Scientist: The target is a bacterial L-2-amino-thiazoline-4-carboxylic acid hydrolase: MNRPYKQGGKEETKGIMKEETVPKKEAMQQMRNMISRTALLHSAFTQTLIEELGEKKGKALALKAIKRYGGFVGQKARKRAEEKGLPFTRENFQDDLPSLGWHNREKVVVDGENRARVHTCYLAETWKELGTPEIGRLYCFVDQAKYETFNPELECVHTKNVLDGDPFCELTVRQRKK

The starting minibinder is: GVSAAETAELREIVEDAWAEVVERNPSFSHEEKAEKFREAVRENERLLGFTEDEKKVAREIAEEVVQ

Structure prediction before any mutation:
């Protein structure tokens, strides 16, 4: 039973080393899978609501639920800013989405306004694969809800959305007009 | 046209939209809330797939709600 005395202890060490790290490509695939599962869950709830209540009422309740979910996200972001003593500006809405899975995006300036373009959205890919992009489109209102909850003086607007047929999503966070 | 049952459904959706605007914008004036509400009704018409007849009924209900 004295296996530690073998010169082959490197096999045990290799197993330990393998368990301590994950290749980036594998981590990216795991993140994509989790993002896809979120899209599937939203679709399952929304389709069930539509089947039970009809298209209009089912979609309305799904949208209401999405806005509640965005509220939870916004509340967490607001609490984090408060804990750091930071003002509730757009720049201080932090730690919402992981960089893995949303890495294919860019900052642009359109008519003097800072916007974000998102070229890859694994949620949208999943809803398109399901053949129900209109159901997925309701989910996008999480962005509106989270920024409004973070700071009622802010609004998040999708100026372009791939689920509306645009080639990419484009979003801005701006001061609300009264 | 739009049946009595369908009108009741549209009324519920429109009234819920108003309630949400009121809840989320406590510091807005009535006119500011009304403007936000009209935007929400138009967005619901698109997202929920209202027919042209349903849009007319929903807008009539919205006018009743804001007065």
């Amino acid at each position: 039973m004295n296996r530690p005395y073998k010169q082959g202890g490197k096999e045990e060490t290799k197993g330990i080393m393998k368990e301590e790290t994950v290749p980036k490509k594998e981590a990216m695939q795991q993140m994509r899978n989790m993002i896809s599962r979120t899209a599937l869950l939203h679709s399952a709830f929304t389709q069930t609501l539509i089947e039970e209540l009809g298209e209009k009422k089912g979609k309305a309740l799904a949208l209401k639920a999405i806005k509640r979910y965005g509220g939870f996200v916004g509340q967490k972001a607001r609490k984090r800013a408060e804990e750091k003593g930071l003002p509730f500006t757009r720049e201080n809405f932090q730690d919402d989405l992981p960089s893995l899975g949303w890495h294919n995006r860019e900052k642009v300036v359109v008519d003097g306004e800072n916007r974000a373009r998102v070229h890859t959205c694994y949620l949208a890919e999943t809803w398109k694969e399901l053949g129900t992009p209109e159901i997925g489109r309701l989910y996008c209102f999480v962005d509106q809800a989270k920024y409004e909850t973070f700071n009622p003086e802010l609004e998040c607007v999708h100026t372009k959305n791939v689920l509306d047929g645009d080639p990419f999503c484009e979003l801005t966070v701006r001061q609300r007009k009264k | 046209g739009v049946s009595a049952a369908e009108t009741a459904e549209l009324r519920e959706i429109v009234e819920d939209a108003w309630a949400e605007v009121v809840e989320r914008n406590p510091s807005f004036s009535h006119e500011e809330k009304a403007e936000k509400f009209r935007e929400a009704v138009r967005e619901n018409e698109r997202l929920l797939g209202f027919t042209e007849d349903e849009k007319k009924v929903a807008r009539e209900i919205a006018e009743e709600v804001v007065q």

Colleague: All the structures and binding outcomes here are predicted by computer, not measured.

Scientist: What does A40W+E43Q do to the binder?

Colleague: Predicted binding is stronger, so this becomes the baseline. In the binder's second helix, Ala40 had no lasting contact, whereas Trp40 reaches the target's Leu63. Gln43 still rests against the target's Phe141 and adds a hydrogen bond to its Gln144. Both nonpolar burial and the new bond could contribute.

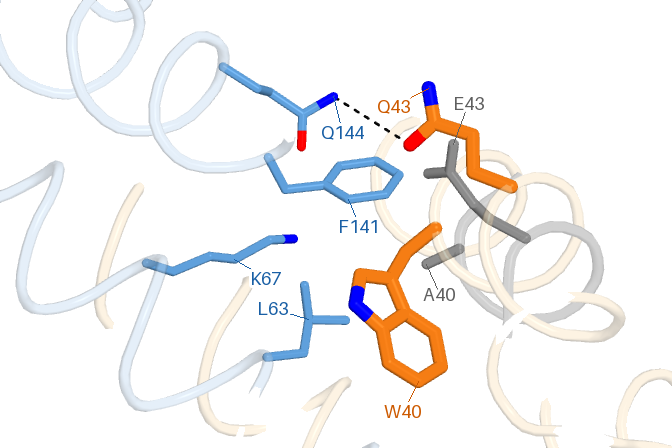
A40W+E43Q near the target's Leu63, Lys67, Phe141 and Gln144, with old side chains gray, new ones orange and target residues blue. Dashes in these pictures mark polar contacts in a single prediction; the text counts only contacts that most of the models share.

Scientist: And L48K+F50E?

Colleague: That is predicted to be severely damaging, with no reliable binding arrangement. The binder's Leu48 lay against the target's Lys59 and Ala60, and Phe50, in the following loop, against its Lys56. Lysine has a long hydrocarbon stem, so these were probably nonpolar contacts that charged replacements serve poorly.

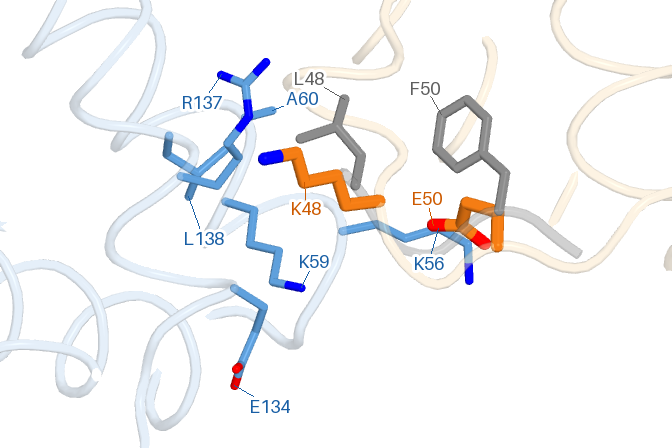
L48K+F50E overlaid on the baseline's pose, near the target's Lys56, Lys59 and Ala60.

Scientist: How about R24Q+F50V?

Colleague: Predicted binding is far weaker, and the binder's placement becomes uncertain. Arg24, in its first helix, hydrogen-bonded to the target's Thr149. Glutamine may not reach that far, and valine offers the target's Lys56 less surface than phenylalanine.

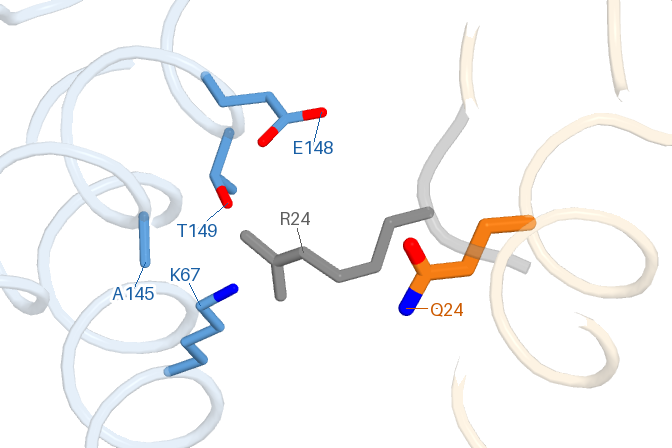
R24Q near the target's Lys67, Ala145, Glu148 and Thr149.

Scientist: What happens with S27M+Q43A?

Colleague: The pair is predicted to be damaging. Binder loop position 27 makes no consistent contact as serine or methionine. Ala43 only grazes the target's Phe141 and cannot hydrogen-bond to its Gln144, making it the likelier cause.

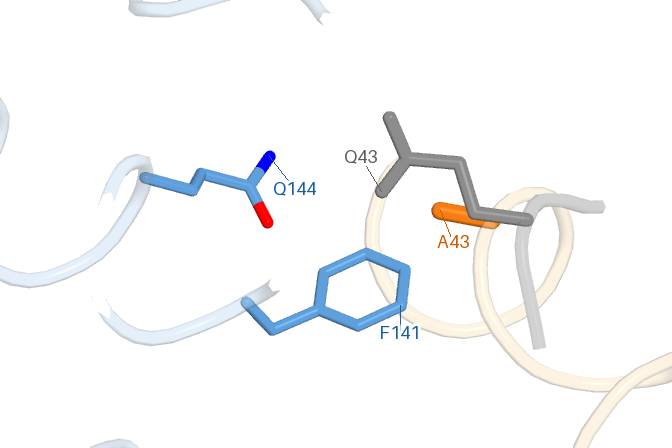
Q43A near the target's Phe141 and Gln144.

Scientist: Suppose R24Q comes with F50Q?

Colleague: Again predicted binding is much weaker, with no dependable pose. The binder gives up the arginine that bonded to the target's Thr149 and the ring that covered its Lys56. Every Phe50 replacement so far has had a partner substitution, so its own cost is unclear.

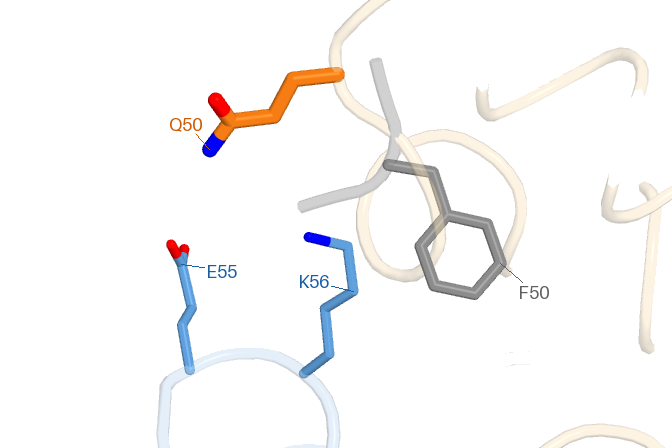
F50Q overlaid on the baseline's pose, beside the target's Glu55 and Lys56.

Scientist: What about I13K+F28D?

Colleague: They are predicted to be highly damaging, and the model cannot place the binder with confidence. Ile13, in the first helix, nestled against the target's Lys56, Lys57 and Ala60, where another lysine would likely be repelled. Aspartate also removes the loop ring that rested on the target's Pro152 and Arg176.

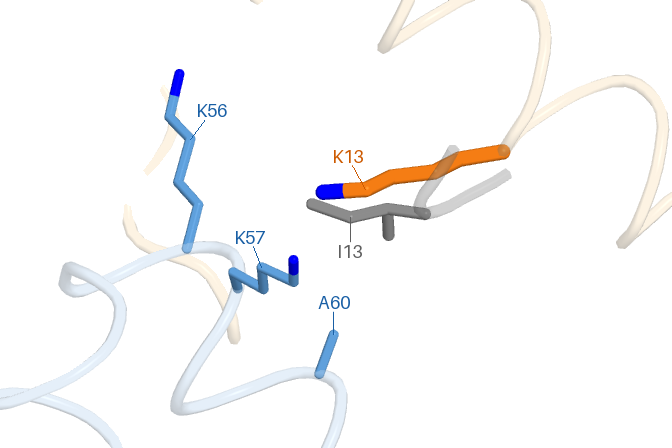
I13K near the target's Lys56, Lys57 and Ala60.

Scientist: And E39N+N44L, in the second helix?

Colleague: This design is predicted to be advantageous and becomes the baseline. Glu39 sat near the target's Glu155, so neutral asparagine plausibly relieves repulsion. Leu44 touches the target's Leu63 less than Asn44 did, but the binder's Trp40 now also meets the target's Lys67 and Phe141. Better packing nearby may outweigh the loss of binder Gln43's hydrogen bond.

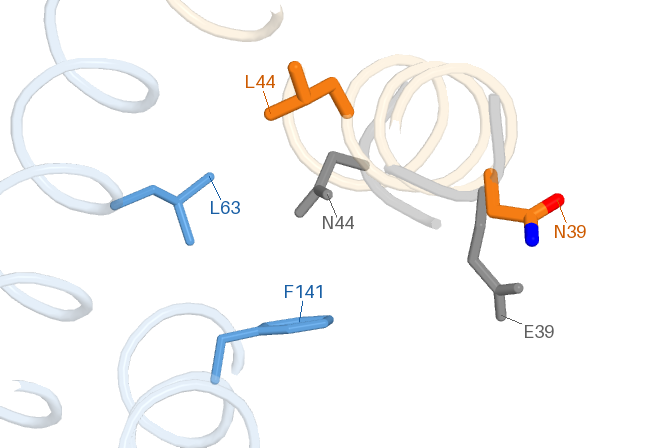
E39N+N44L with the target's Leu63 and Phe141.

Scientist: Where does K36R+L48M lead?

Colleague: To weaker predicted binding. Arg36 keeps the lysine's salt bridge to the target's Glu148 and bonds to its Pro152 backbone, but approaches its positive Arg176. Met48 retains the target's Lys56 and Lys59 and adds Ala60. Repulsion or methionine's flexibility might offset the gains, though the contacts don't settle it.

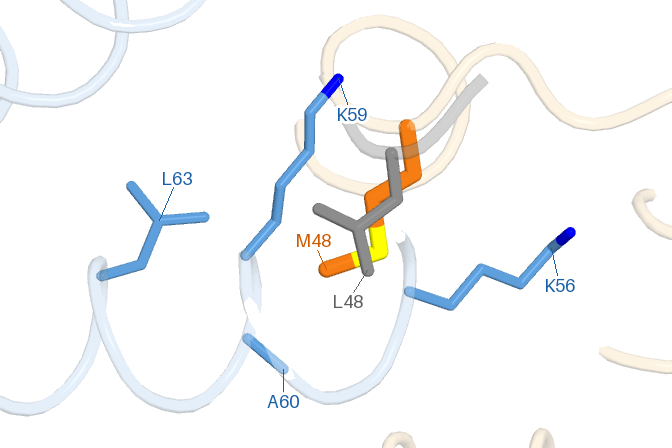
L48M near the target's Lys56, Lys59, Ala60 and Leu63.

Scientist: How does E12Y+F28V fare?

Colleague: It is predicted to be damaging. Tyr12 leans on the target's Lys57 but cannot form the salt bridge Glu12 made. Val28 only brushes the target's Pro152 and leaves its Arg176, which also loses its salt bridge with the binder's Glu32.

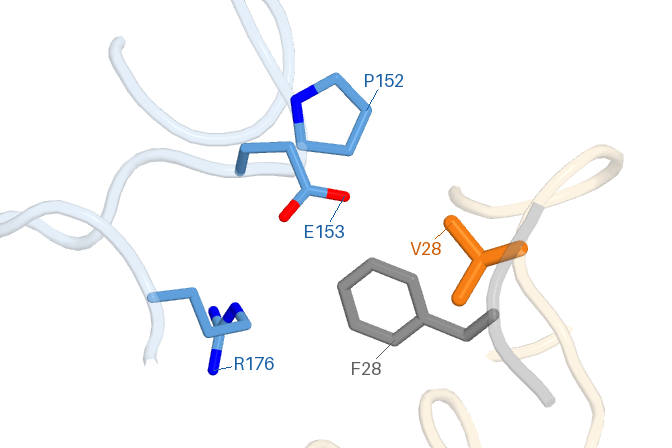
F28V near the target's Pro152, Glu153 and Arg176.

Scientist: What if the ring moves, with F28E+E32W?

Colleague: Predicted binding is weaker. Trp32, in the second helix, meets the target's Pro152 and hydrogen-bonds to its Glu153, but sacrifices the salt bridge to its Arg176. Glu28 trades the ring's packing for a position near that same Glu153, where like charges probably repel.

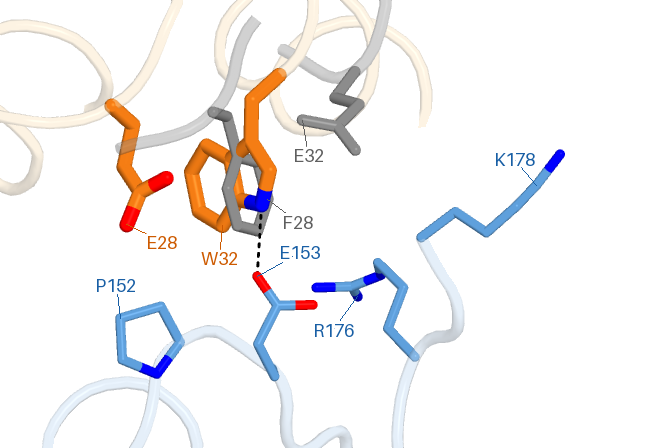
F28E+E32W near the target's Pro152, Glu153, Arg176 and Lys178.

Scientist: What comes of E20M+K36E+L48Q?

Colleague: Together they are predicted to be very damaging, leaving no trustworthy pose. Glu20, in the first helix, only skimmed the target's Lys64 and Lys67. More likely culprits are reversing the charge that paired with its Glu148 and putting a polar amide against the stems of its Lys56 and Lys59.

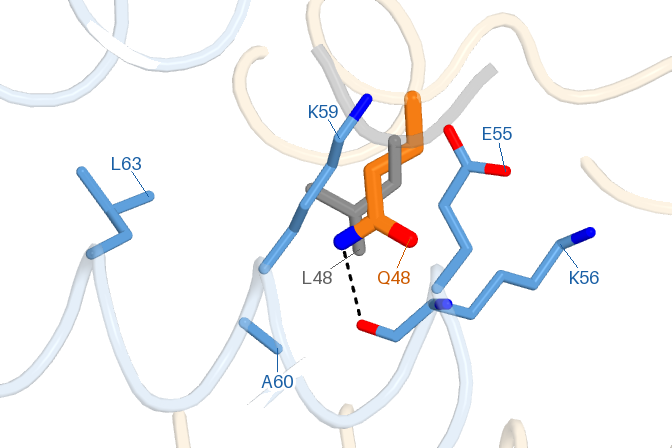
L48Q near the target's Glu55, Lys56, Lys59, Ala60 and Leu63.

Scientist: And F28A+L47Q?

Colleague: Predicted binding is far weaker, and the binder shifts position. Ala28 loses the target's Pro152 and Arg176. Leu47, late in the second helix, sat against the target's Leu63, Leu138 and Phe141. Glutamine loses Leu138 and presumably suits that greasy patch poorly.

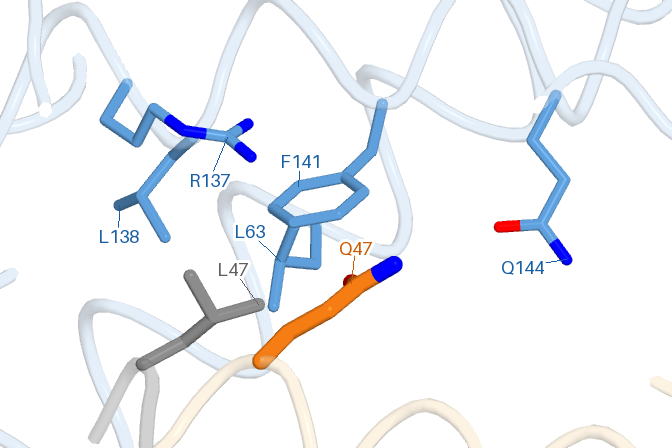
L47Q near the target's Leu63, Arg137, Leu138, Phe141 and Gln144.

Scientist: What about E20Q+L47K?

Colleague: This is predicted to be strongly damaging. Neither new residue holds a contact, and the binder's Trp40 leaves the target's Leu63. Since Glu20 touched so little, the likelier problem is a positive charge on the nonpolar patch, near the target's Arg137.

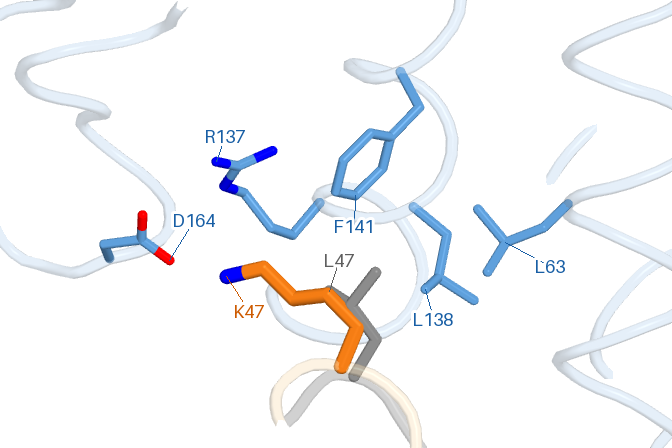
L47K near the target's Leu63, Arg137, Leu138, Phe141 and Asp164.

Scientist: And E20D+L47I at the same positions?

Colleague: They are predicted to be tolerated, with binding about unchanged, so the baseline stays. Asp20 remains peripheral, grazing the target's Lys67. Ile47 loses the target's Leu63 and Leu138 but keeps its Phe141, suggesting that nonpolar contact with this ring can suffice.

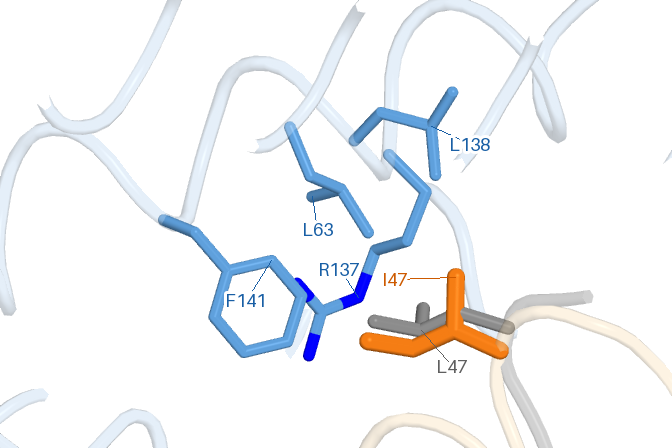
L47I near the target's Leu63, Arg137, Leu138 and Phe141.

Scientist: What does E9Y+E54D do?

Colleague: Predicted binding is much weaker, which the local contacts hardly explain. Tyr9, in the first helix, touches the target's Lys57 as glutamate did, and Asp54, in the third, keeps the salt bridge to its Lys56. Elsewhere, the binder's Ile13, Arg24 and Phe28 lose the target's Lys57, Thr149 and Pro152 respectively, hinting at a wider disturbance.

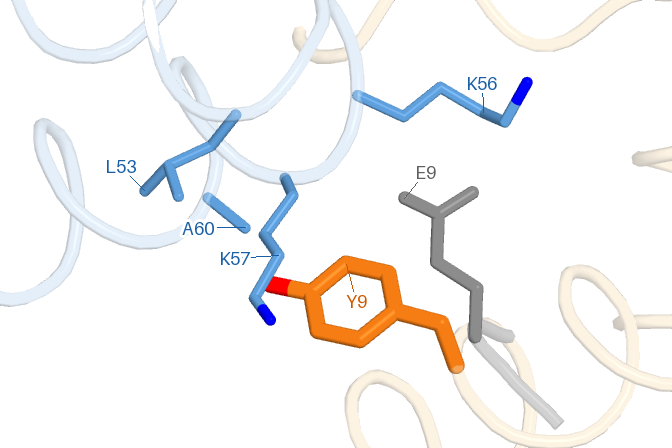
E9Y near the target's Leu53, Lys56, Lys57 and Ala60.

Scientist: How about E20R+L44F+E54D?

Colleague: The combination is predicted to be severely damaging, and no credible pose emerges. Arg20 would face the target's Lys64 and Lys67, Phe44 might crowd the area by its Leu63, and Asp54 shortens the acid paired with its Lys56. Any of these could be responsible.

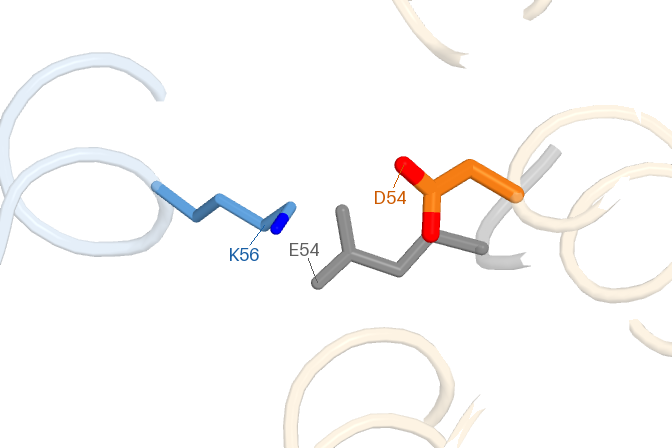
E54D beside the target's Lys56.

Scientist: And E12D+L47Y+L48I?

Colleague: Predicted binding is stronger, and all three substitutions are kept. Asp12 preserves the salt bridge to the target's Lys57 and also packs against it. Tyr47 leaves the target's Leu63 and Leu138 but stays on its Phe141 and hydrogen-bonds to its Arg137 and Asp164, apparently suiting both the nonpolar patch and its charged rim. Ile48 extends from the target's Lys56 and Lys59 to Ala60 and Leu63. Their individual shares are unknown.

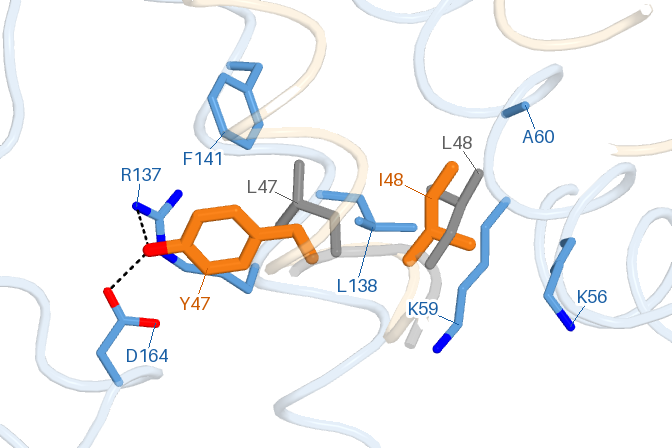
L47Y+L48I near the target's Lys56, Lys59, Ala60, Arg137, Leu138, Phe141 and Asp164.

Scientist: Which design is best overall?

Colleague: That last one, whose predicted binding is far stronger than the starting design's, with a confidently modelled interface. It carries E12D+E39N+A40W+E43Q+N44L+L47Y+L48I: GVSAAETAELRDIVEDAWAEVVERNPSFSHEEKAEKFRNWVRQLERYIGFTEDEKKVAREIAEEVVQ

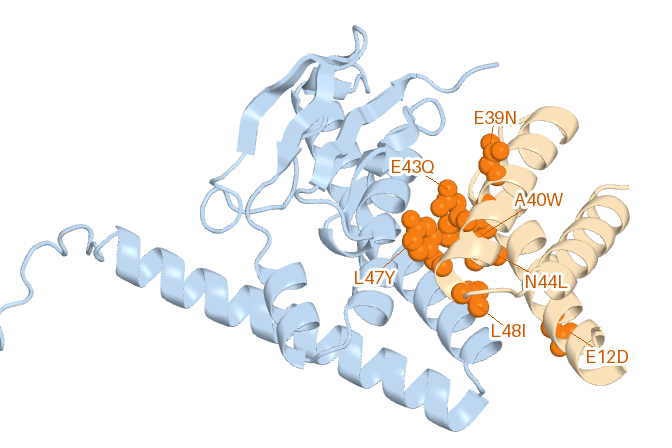
The final complex, with the target pale blue, the binder pale orange and side chains that differ from the start as orange spheres.

Scientist: So what does this target want from a binder?

Colleague: The predictions favor a nonpolar center: binder Trp40 against the target's Leu63, Lys67 and Phe141, with Gln43 and Tyr47 also on Phe141. Leucine or isoleucine serves at 47, but the best design has tyrosine, which reaches the charged rim too. Binder Ile13, Ile48 and Phe50 cover the target's stretch from Lys56 to Ala60, while Phe28 rests on its Pro152 and Arg176.

Around these, they favor complementary charges: binder acids at 12, 16, 32 and 54 for the target's Lys57, Lys64, Arg176 and Lys56, and binder Lys36 and Arg46 for its Glu148 and Asp164. They also favor keeping binder Arg24 for hydrogen bonds and position 39 neutral.

They argue against lysine or glutamine at binder positions 47 and 48, lysine at 13, and removing the rings at 28 and 50. Even shortening Glu54 appears only in designs with much weaker predicted binding. Because substitutions always came in groups, each single-position preference remains an inference.